Researcher: The target is a DUF3310 domain-containing protein: MTEKVSFKFSEDKILKELYDYISATYKGHYSTNQFQSTEFIIDCGHGEGFMLGNIIKYAQRYGKKNGLNRSDLLKVAHYAIMALHINQMQNENGEIDDANK

The starting nanobody, numbered sequentially, is: QVQLVESGGGMVQPGGSLRLSCAASGFTFSDSIMAWVRRAPGKGPEWVSTIFEDPDIAYYADSVKGRFTISRDNAKNTLYLQMNSLKPEDTALYYCARIYDGDDDPYLSLTIYWGQGTQVTVSS

Computed backbone of the complex, before any changes:
Amino acid sequence: MTEKVSFKFSEDKILKELYDYISATYKGHYSTNQFQSTEFIIDCGHGEGFMLGNIIKYAQRYGKKNGLNRSDLLKVAHYAIMALHINQMQNENGEIDDANK
Amino acid sequence: QVQLVESGGGMVQPGGSLRLSCAASGFTFSDSIMAWVRRAPGKGPEWVSTIFEDPDIAYYADSVKGRFTISRDNAKNTLYLQMNSLKPEDTALYYCARIYDGDDDPYLSLTIYWGQGTQVTVSS
């Protein structure tokens, strides 16, 4: 057994919560049309900018519109995961050095 | 119901300018992310520009940066695209899009609503 990491900031528990939150998005609350829309935005060439813009949007909302609403932070994290996915896709396609400028 | 009606397209010579408009109704315009997407003859859709609810948050495709400016007038429920220094490769059908994010929905939810498009043709 590898040594267990001792997380000081509940990273393991928060990662579990985030996994469950994202999984719930897939379970029919937001239909196939929602994922087709996201895939379309990425395929049109706007994926990174759209994800970064939403990170900013929900970070600015936290502590304002709905108070200290945890779901605003979960949305920030979800969009950050999507931004990481887009970065991975661009790296796998050899596009990052050309697209980063 | 959501309606997006584009206007302002036409024929223009290279180097010219056009301003596209999109009249929006059937939703709270000021709470929506808005975008322009274009489709050139024989090609797939290409994202052009997005503006968020905060109009200072706007993004542009590399091919149009410095030439195109997206803006919104929330009092008139109208989205704009100012297109300067137009090139033949800008020739396309330009669509207004609303990207709906259920802001108060605890889970991520995105739906795209489309207008009918307005034709822009840049040729000598």

Modeller: All structures and binding effects here are computed, not measured.

Researcher: With the starting design as the reference, what does Y59->F + Y107->D do to the interaction?

Modeller: Nothing notable; the predicted interaction holds, and the reference stays. In CDR2, F59 keeps the tyrosine's contacts with target G49 and G53 and adds L52. In CDR3, D107 trades target Y21 and A24 for T25. Elsewhere, binder D104 gains a salt bridge to target R61, while binder I33 leaves target F50. Gains and losses may cancel.

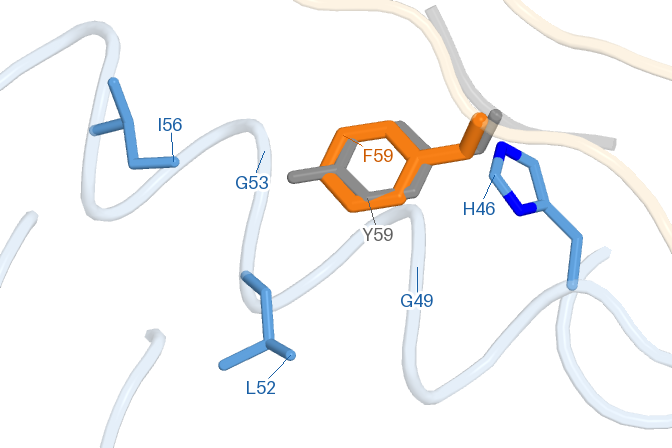
Y59->F near target G49, L52 and G53, with the old side chain gray, the new one orange and target residues blue. Each close-up shows one of several predicted models, with close polar atoms joined by dashes; only those that persist from model to model count as bonds in the text.

Researcher: If F52->I were the only difference from the reference, would binding remain the same?

Modeller: No, predicted binding would fall sharply. The CDR2 ring lies against target F50, G53, N54 and K57, whereas the isoleucine candidate cannot be placed reliably. A smaller, branched side chain probably cannot cover that helical surface as a flat ring does.

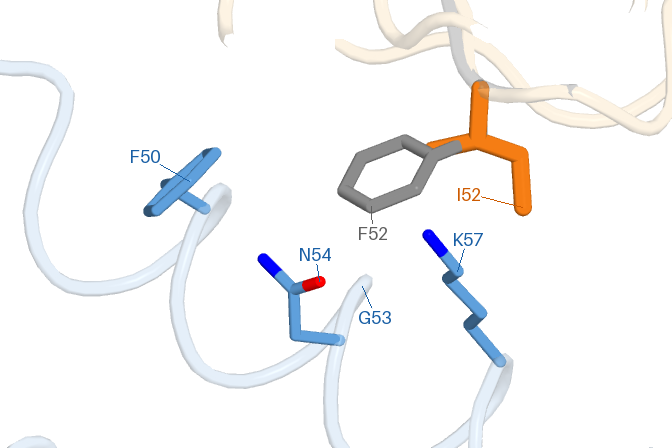
F52->I laid onto the reference pose, with target F50, G53, N54 and K57.

Researcher: Does L108->I weaken or strengthen binding?

Modeller: It strengthens predicted binding, and this candidate becomes the reference. Both side chains rest against target H78 and Y79, but only leucine touches M82. The contacts don't explain the gain, though branching nearer the backbone may suit this part of CDR3.

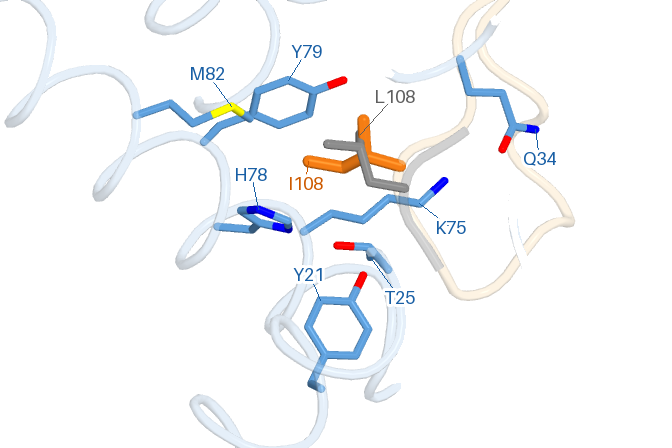
L108->I beside target H78, Y79 and M82.

Researcher: The A58->I + S109->T candidate and the reference bind about equally. True or false?

Modeller: False; it is predicted to bind better, so both replacements carry forward. Binder position 58 has no lasting target contact either way. S109 only grazes target Q34, while threonine, with its extra methyl, settles against Y30 and Q34. Binder D101 also switches its salt bridge from target K75 to K57. Neither replacement can take the credit alone.

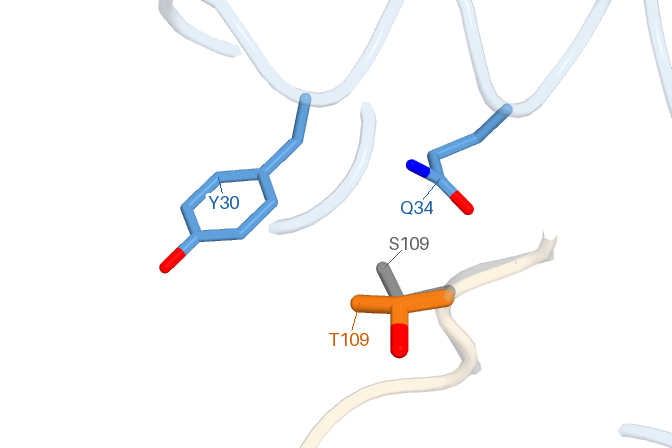
S109->T beside target Y30 and Q34.

Researcher: Does Y59->T + I108->T favour binding or disfavour it?

Modeller: The prediction disfavours it. T59 keeps target G49 but loses L52 and G53, including a hydrogen bond to the G53 backbone. T108 still meets target H78 and Y79, and adds hydrogen bonds to H78 and, through its backbone, Y21. These and new hydrogen bonds elsewhere apparently fail to repay the lost nonpolar surface.

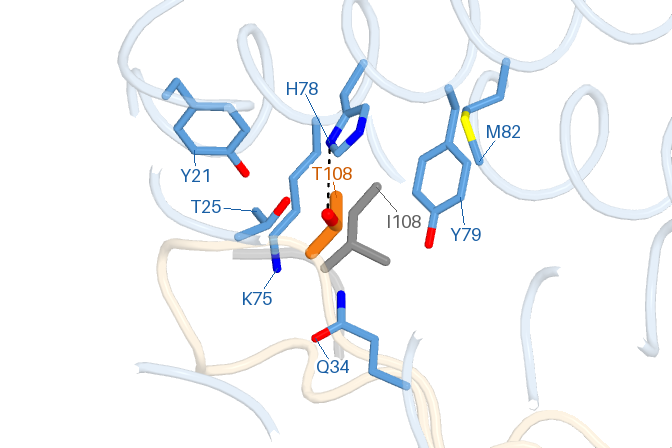
I108->T near target Y21, H78 and Y79.

Researcher: What does I57->W + I112->S do to the interaction?

Modeller: It greatly loosens the modelled interaction. In the reference, binder I57 touches target I56, and binder I112 touches target S37 and I41. The candidate has no dependable bound arrangement, so added bulk at 57 and lost hydrophobic contact at 112 are only possible causes.

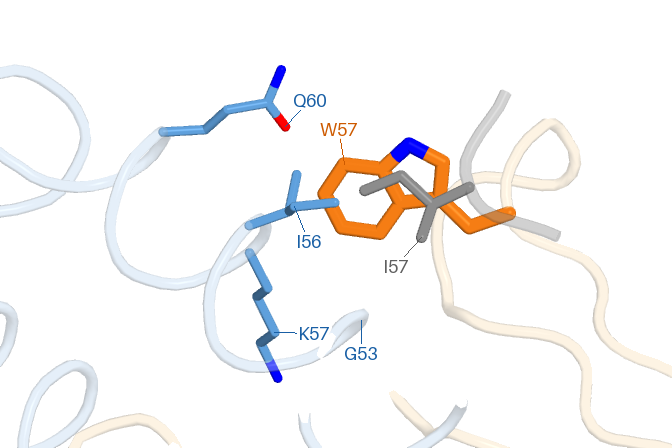
I57->W near target I56, K57 and Q60.

Researcher: If E53->R + L110->Y were the only difference, would binding remain the same?

Modeller: No, it is expected to drop steeply. Binder E53 forms a salt bridge with target K57; arginine, positive like that lysine, finds no stable partner. L110 touches target F50 and hydrogen-bonds through its backbone to Q34 and S37. Tyrosine loses those bonds, spreading over target S37, T38, F50 and Y79 and hydrogen-bonding to Y79. Charge reversal, crowding or both could be responsible.

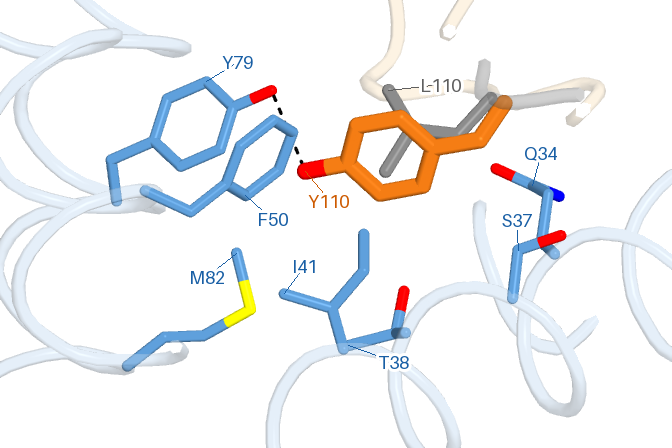
L110->Y among target S37, T38, F50 and Y79.

Researcher: Does D105->R + L110->T weaken or strengthen binding?

Modeller: It strengthens computed binding, giving a new reference. Binder position 105 keeps its backbone hydrogen bond to target K75 despite the reversed charge. T110 gives up target F50 and Q34 but sits against S37, retaining that backbone bond. Binder I99 now reaches target I41, while binder Y59 and D103 lose some contact. A smaller residue at 110 may let CDR3 settle better, but its effect isn't isolated.

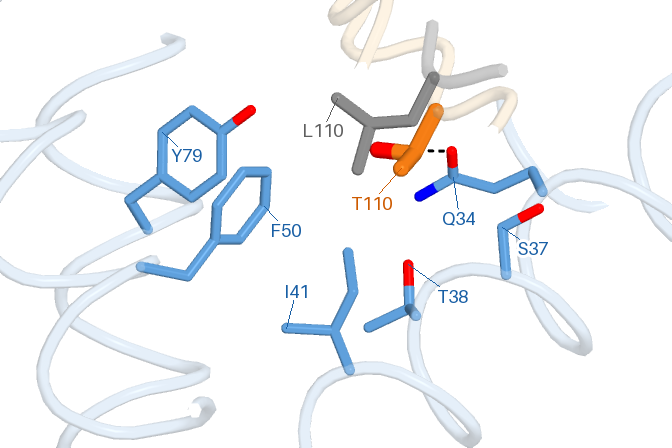
L110->T near target Q34, S37, I41 and F50.

Researcher: True or false: the F52->N + I108->V candidate binds about as well as the reference?

Modeller: False; it is predicted to bind far worse, with no trustworthy placement. In the reference, F52 covers target G53, N54 and K57, and I108 meets target K75, H78 and Y79. Both replacements remove nonpolar surface. Losing the ring is a plausible cause, given F52->I, though valine may contribute.

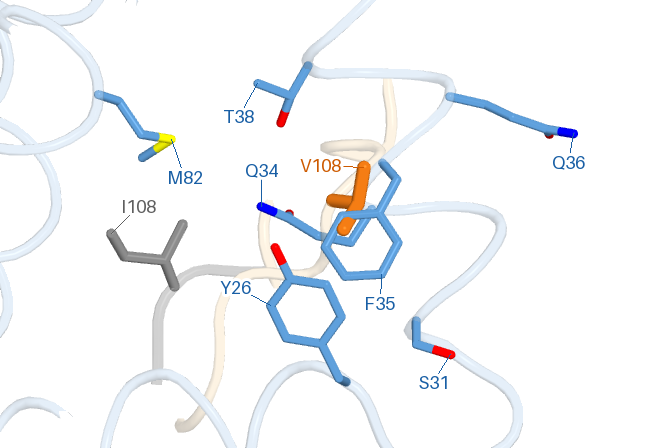
I108->V laid onto the reference pose, with target Q34, F35, T38 and M82.

Researcher: Does I57->F + T110->Y favour binding or disfavour it?

Modeller: It strongly disfavours modelled binding. F57 keeps target I56 and adds Q60. Y110 touches target Q34, S37, T38, I41 and F50, exchanging its backbone bond to S37 for a hydrogen bond to T38. Meanwhile, binder I99 loses target I41, and binder Y59 loses its bond to target G53. The larger rings may gain contact at their neighbours' expense.

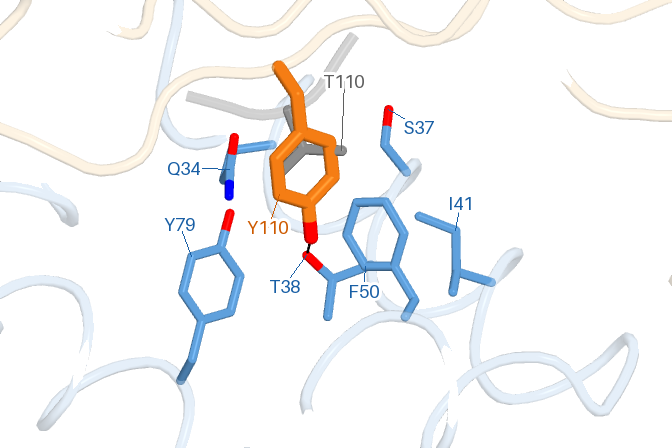
T110->Y among target Q34, S37, T38, I41 and F50.

Researcher: Say what I99->E does to the interaction.

Modeller: It loosens the predicted interaction severely. This CDR3 isoleucine lies against target I41 and F50, and glutamate abandons both for a salt bridge with K57. Hydrogen bonds from binder Y59 and G102 also disappear. An ion pair seems a poor substitute for covering that hydrophobic patch.

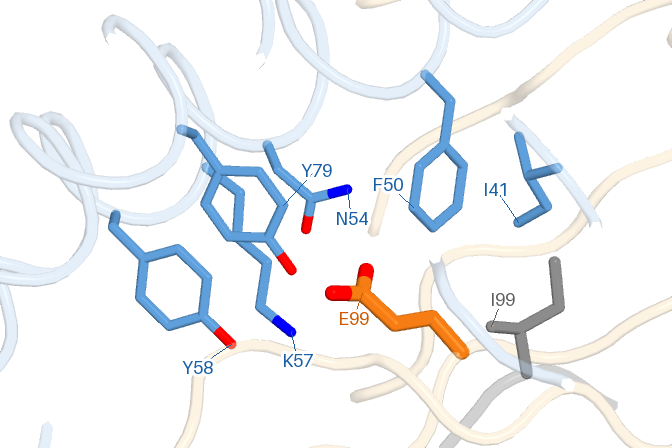
I99->E near target I41, F50 and K57.

Researcher: With D56->S as the only difference, would binding remain the same?

Modeller: Yes, predicted binding is about the same, and the reference keeps D56. Neither side chain at this CDR2 position engages the target consistently, which probably explains why the charge matters little.

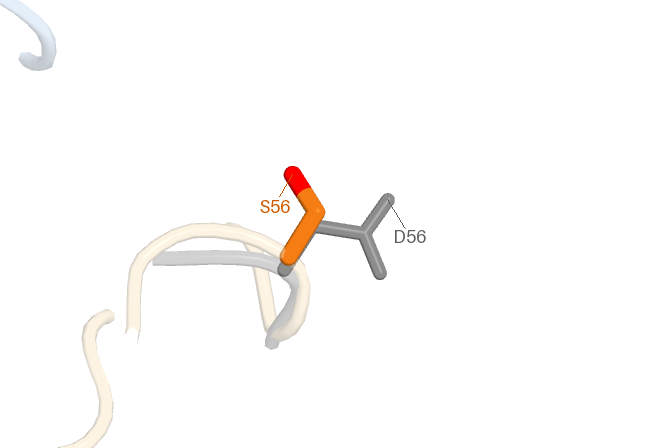
D56->S, with no target residue close enough to draw.

Researcher: Does E53->D weaken or strengthen binding?

Modeller: Neither; computed binding is steady, so E53 stays. Aspartate is shorter but preserves both the contact and the salt bridge with target K57. Negative charge appears to matter more here than reach.

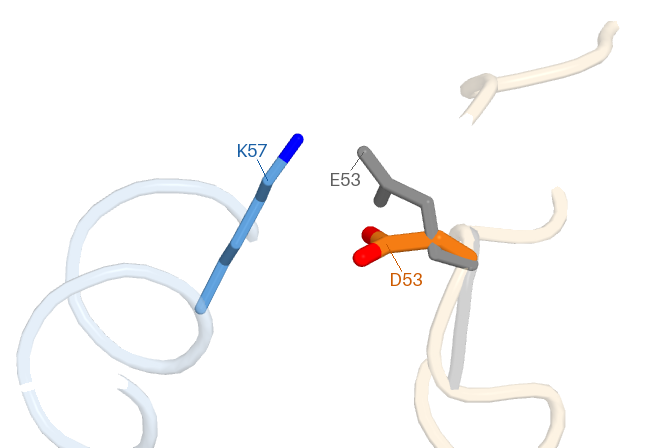
E53->D beside target K57.

Researcher: The R105->Y + I112->P candidate and the reference bind about equally. True or false?

Modeller: False; its predicted binding is much worse. Y105 replaces the backbone bond to target K75 with side-by-side contact against Y21, T25 and K75. P112 keeps target S37 but loses F40 and I41. The binder shifts, and its D101 loses target K57 and Y58. Proline may distort CDR3 as well as uncover hydrophobic surface, but either replacement could contribute.

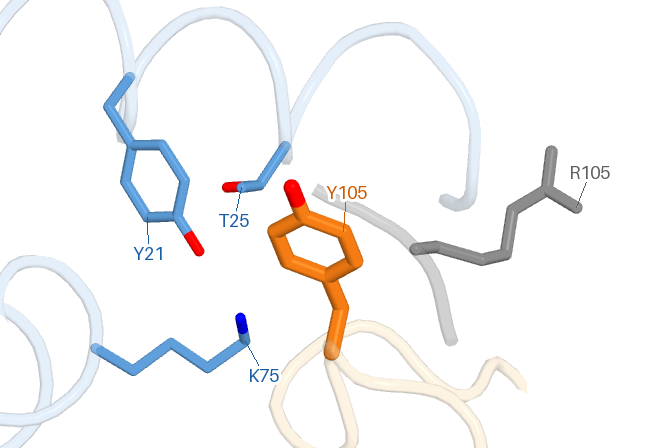
R105->Y near target Y21, T25 and K75, with the old binder laid onto the new pose.

Researcher: Does I112->S alone favour binding or disfavour it?

Modeller: The prediction strongly disfavours it. Isoleucine nestles against target S37, F40 and I41, while serine offers only a backbone hydrogen bond to S37. New contacts from binder P45 and D103 don't compensate. This isolates position 112 and suggests that it needs hydrophobic bulk.

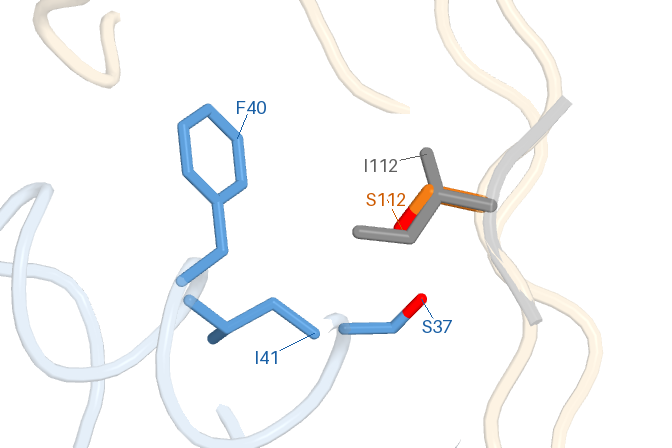
I112->S beside target S37, F40 and I41.

Researcher: What does I108->L + T110->L do to the interaction?

Modeller: It loosens the modelled interaction. L108 keeps target H78 and Y79, loses K75 and gains a backbone bond to Q34. L110 keeps its backbone bond to target S37 but leans on T38 and F50, and binder I99 loses target I41. That fits the earlier preference for I108, and possibly crowding at 110.

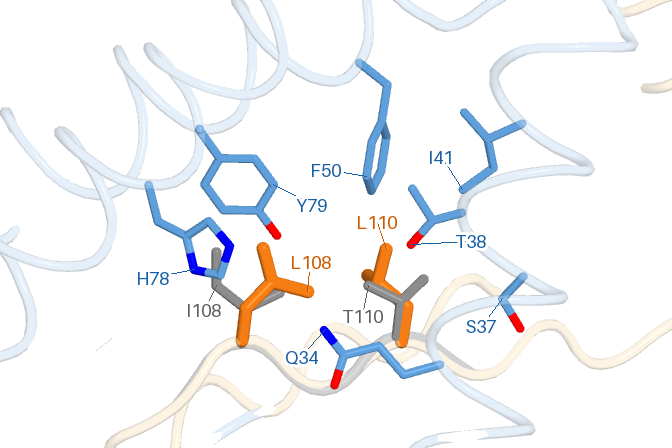
I108->L + T110->L near target Q34, S37, T38, F50, H78 and Y79.

Researcher: Which candidate ranks best overall?

Modeller: The one carrying A58->I + D105->R + L108->I + S109->T + L110->T. It has a confidently modelled interface and is predicted to bind far better than the start: QVQLVESGGGMVQPGGSLRLSCAASGFTFSDSIMAWVRRAPGKGPEWVSTIFEDPDIIYYADSVKGRFTISRDNAKNTLYLQMNSLKPEDTALYYCARIYDGDDRPYITTTIYWGQGTQVTVSS

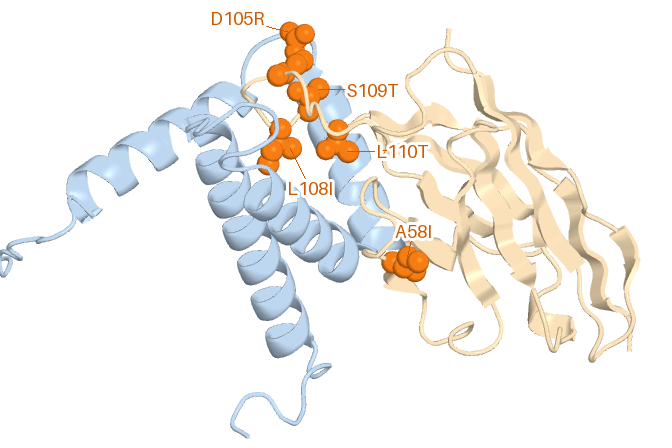
The whole final complex, with the target pale blue, the binder pale orange and side chains that differ from the start as orange spheres.

Researcher: What does this target want from a binder?

Modeller: The predictions favour well-fitted nonpolar side chains against its helices. Single replacements support an aromatic ring at binder 52 over target G53, N54 and K57, and isoleucines at 99 against target I41 and F50, at 108 against target H78 and Y79, and at 112 against target F40 and I41. Either acid serves at binder 53, opposite target K57.

Paired replacements suggest, less firmly, a ring at binder 59 and threonines at 109 and 110. Framework W47 and W114 also contact the target, though no candidate varies them.

The predictions argue against removing the ring at binder 52 or making 99 or 112 polar, and more tentatively against arginine at 53 or large rings at 57 and 110. Added contacts seem to help little when they displace the existing hydrophobic fit.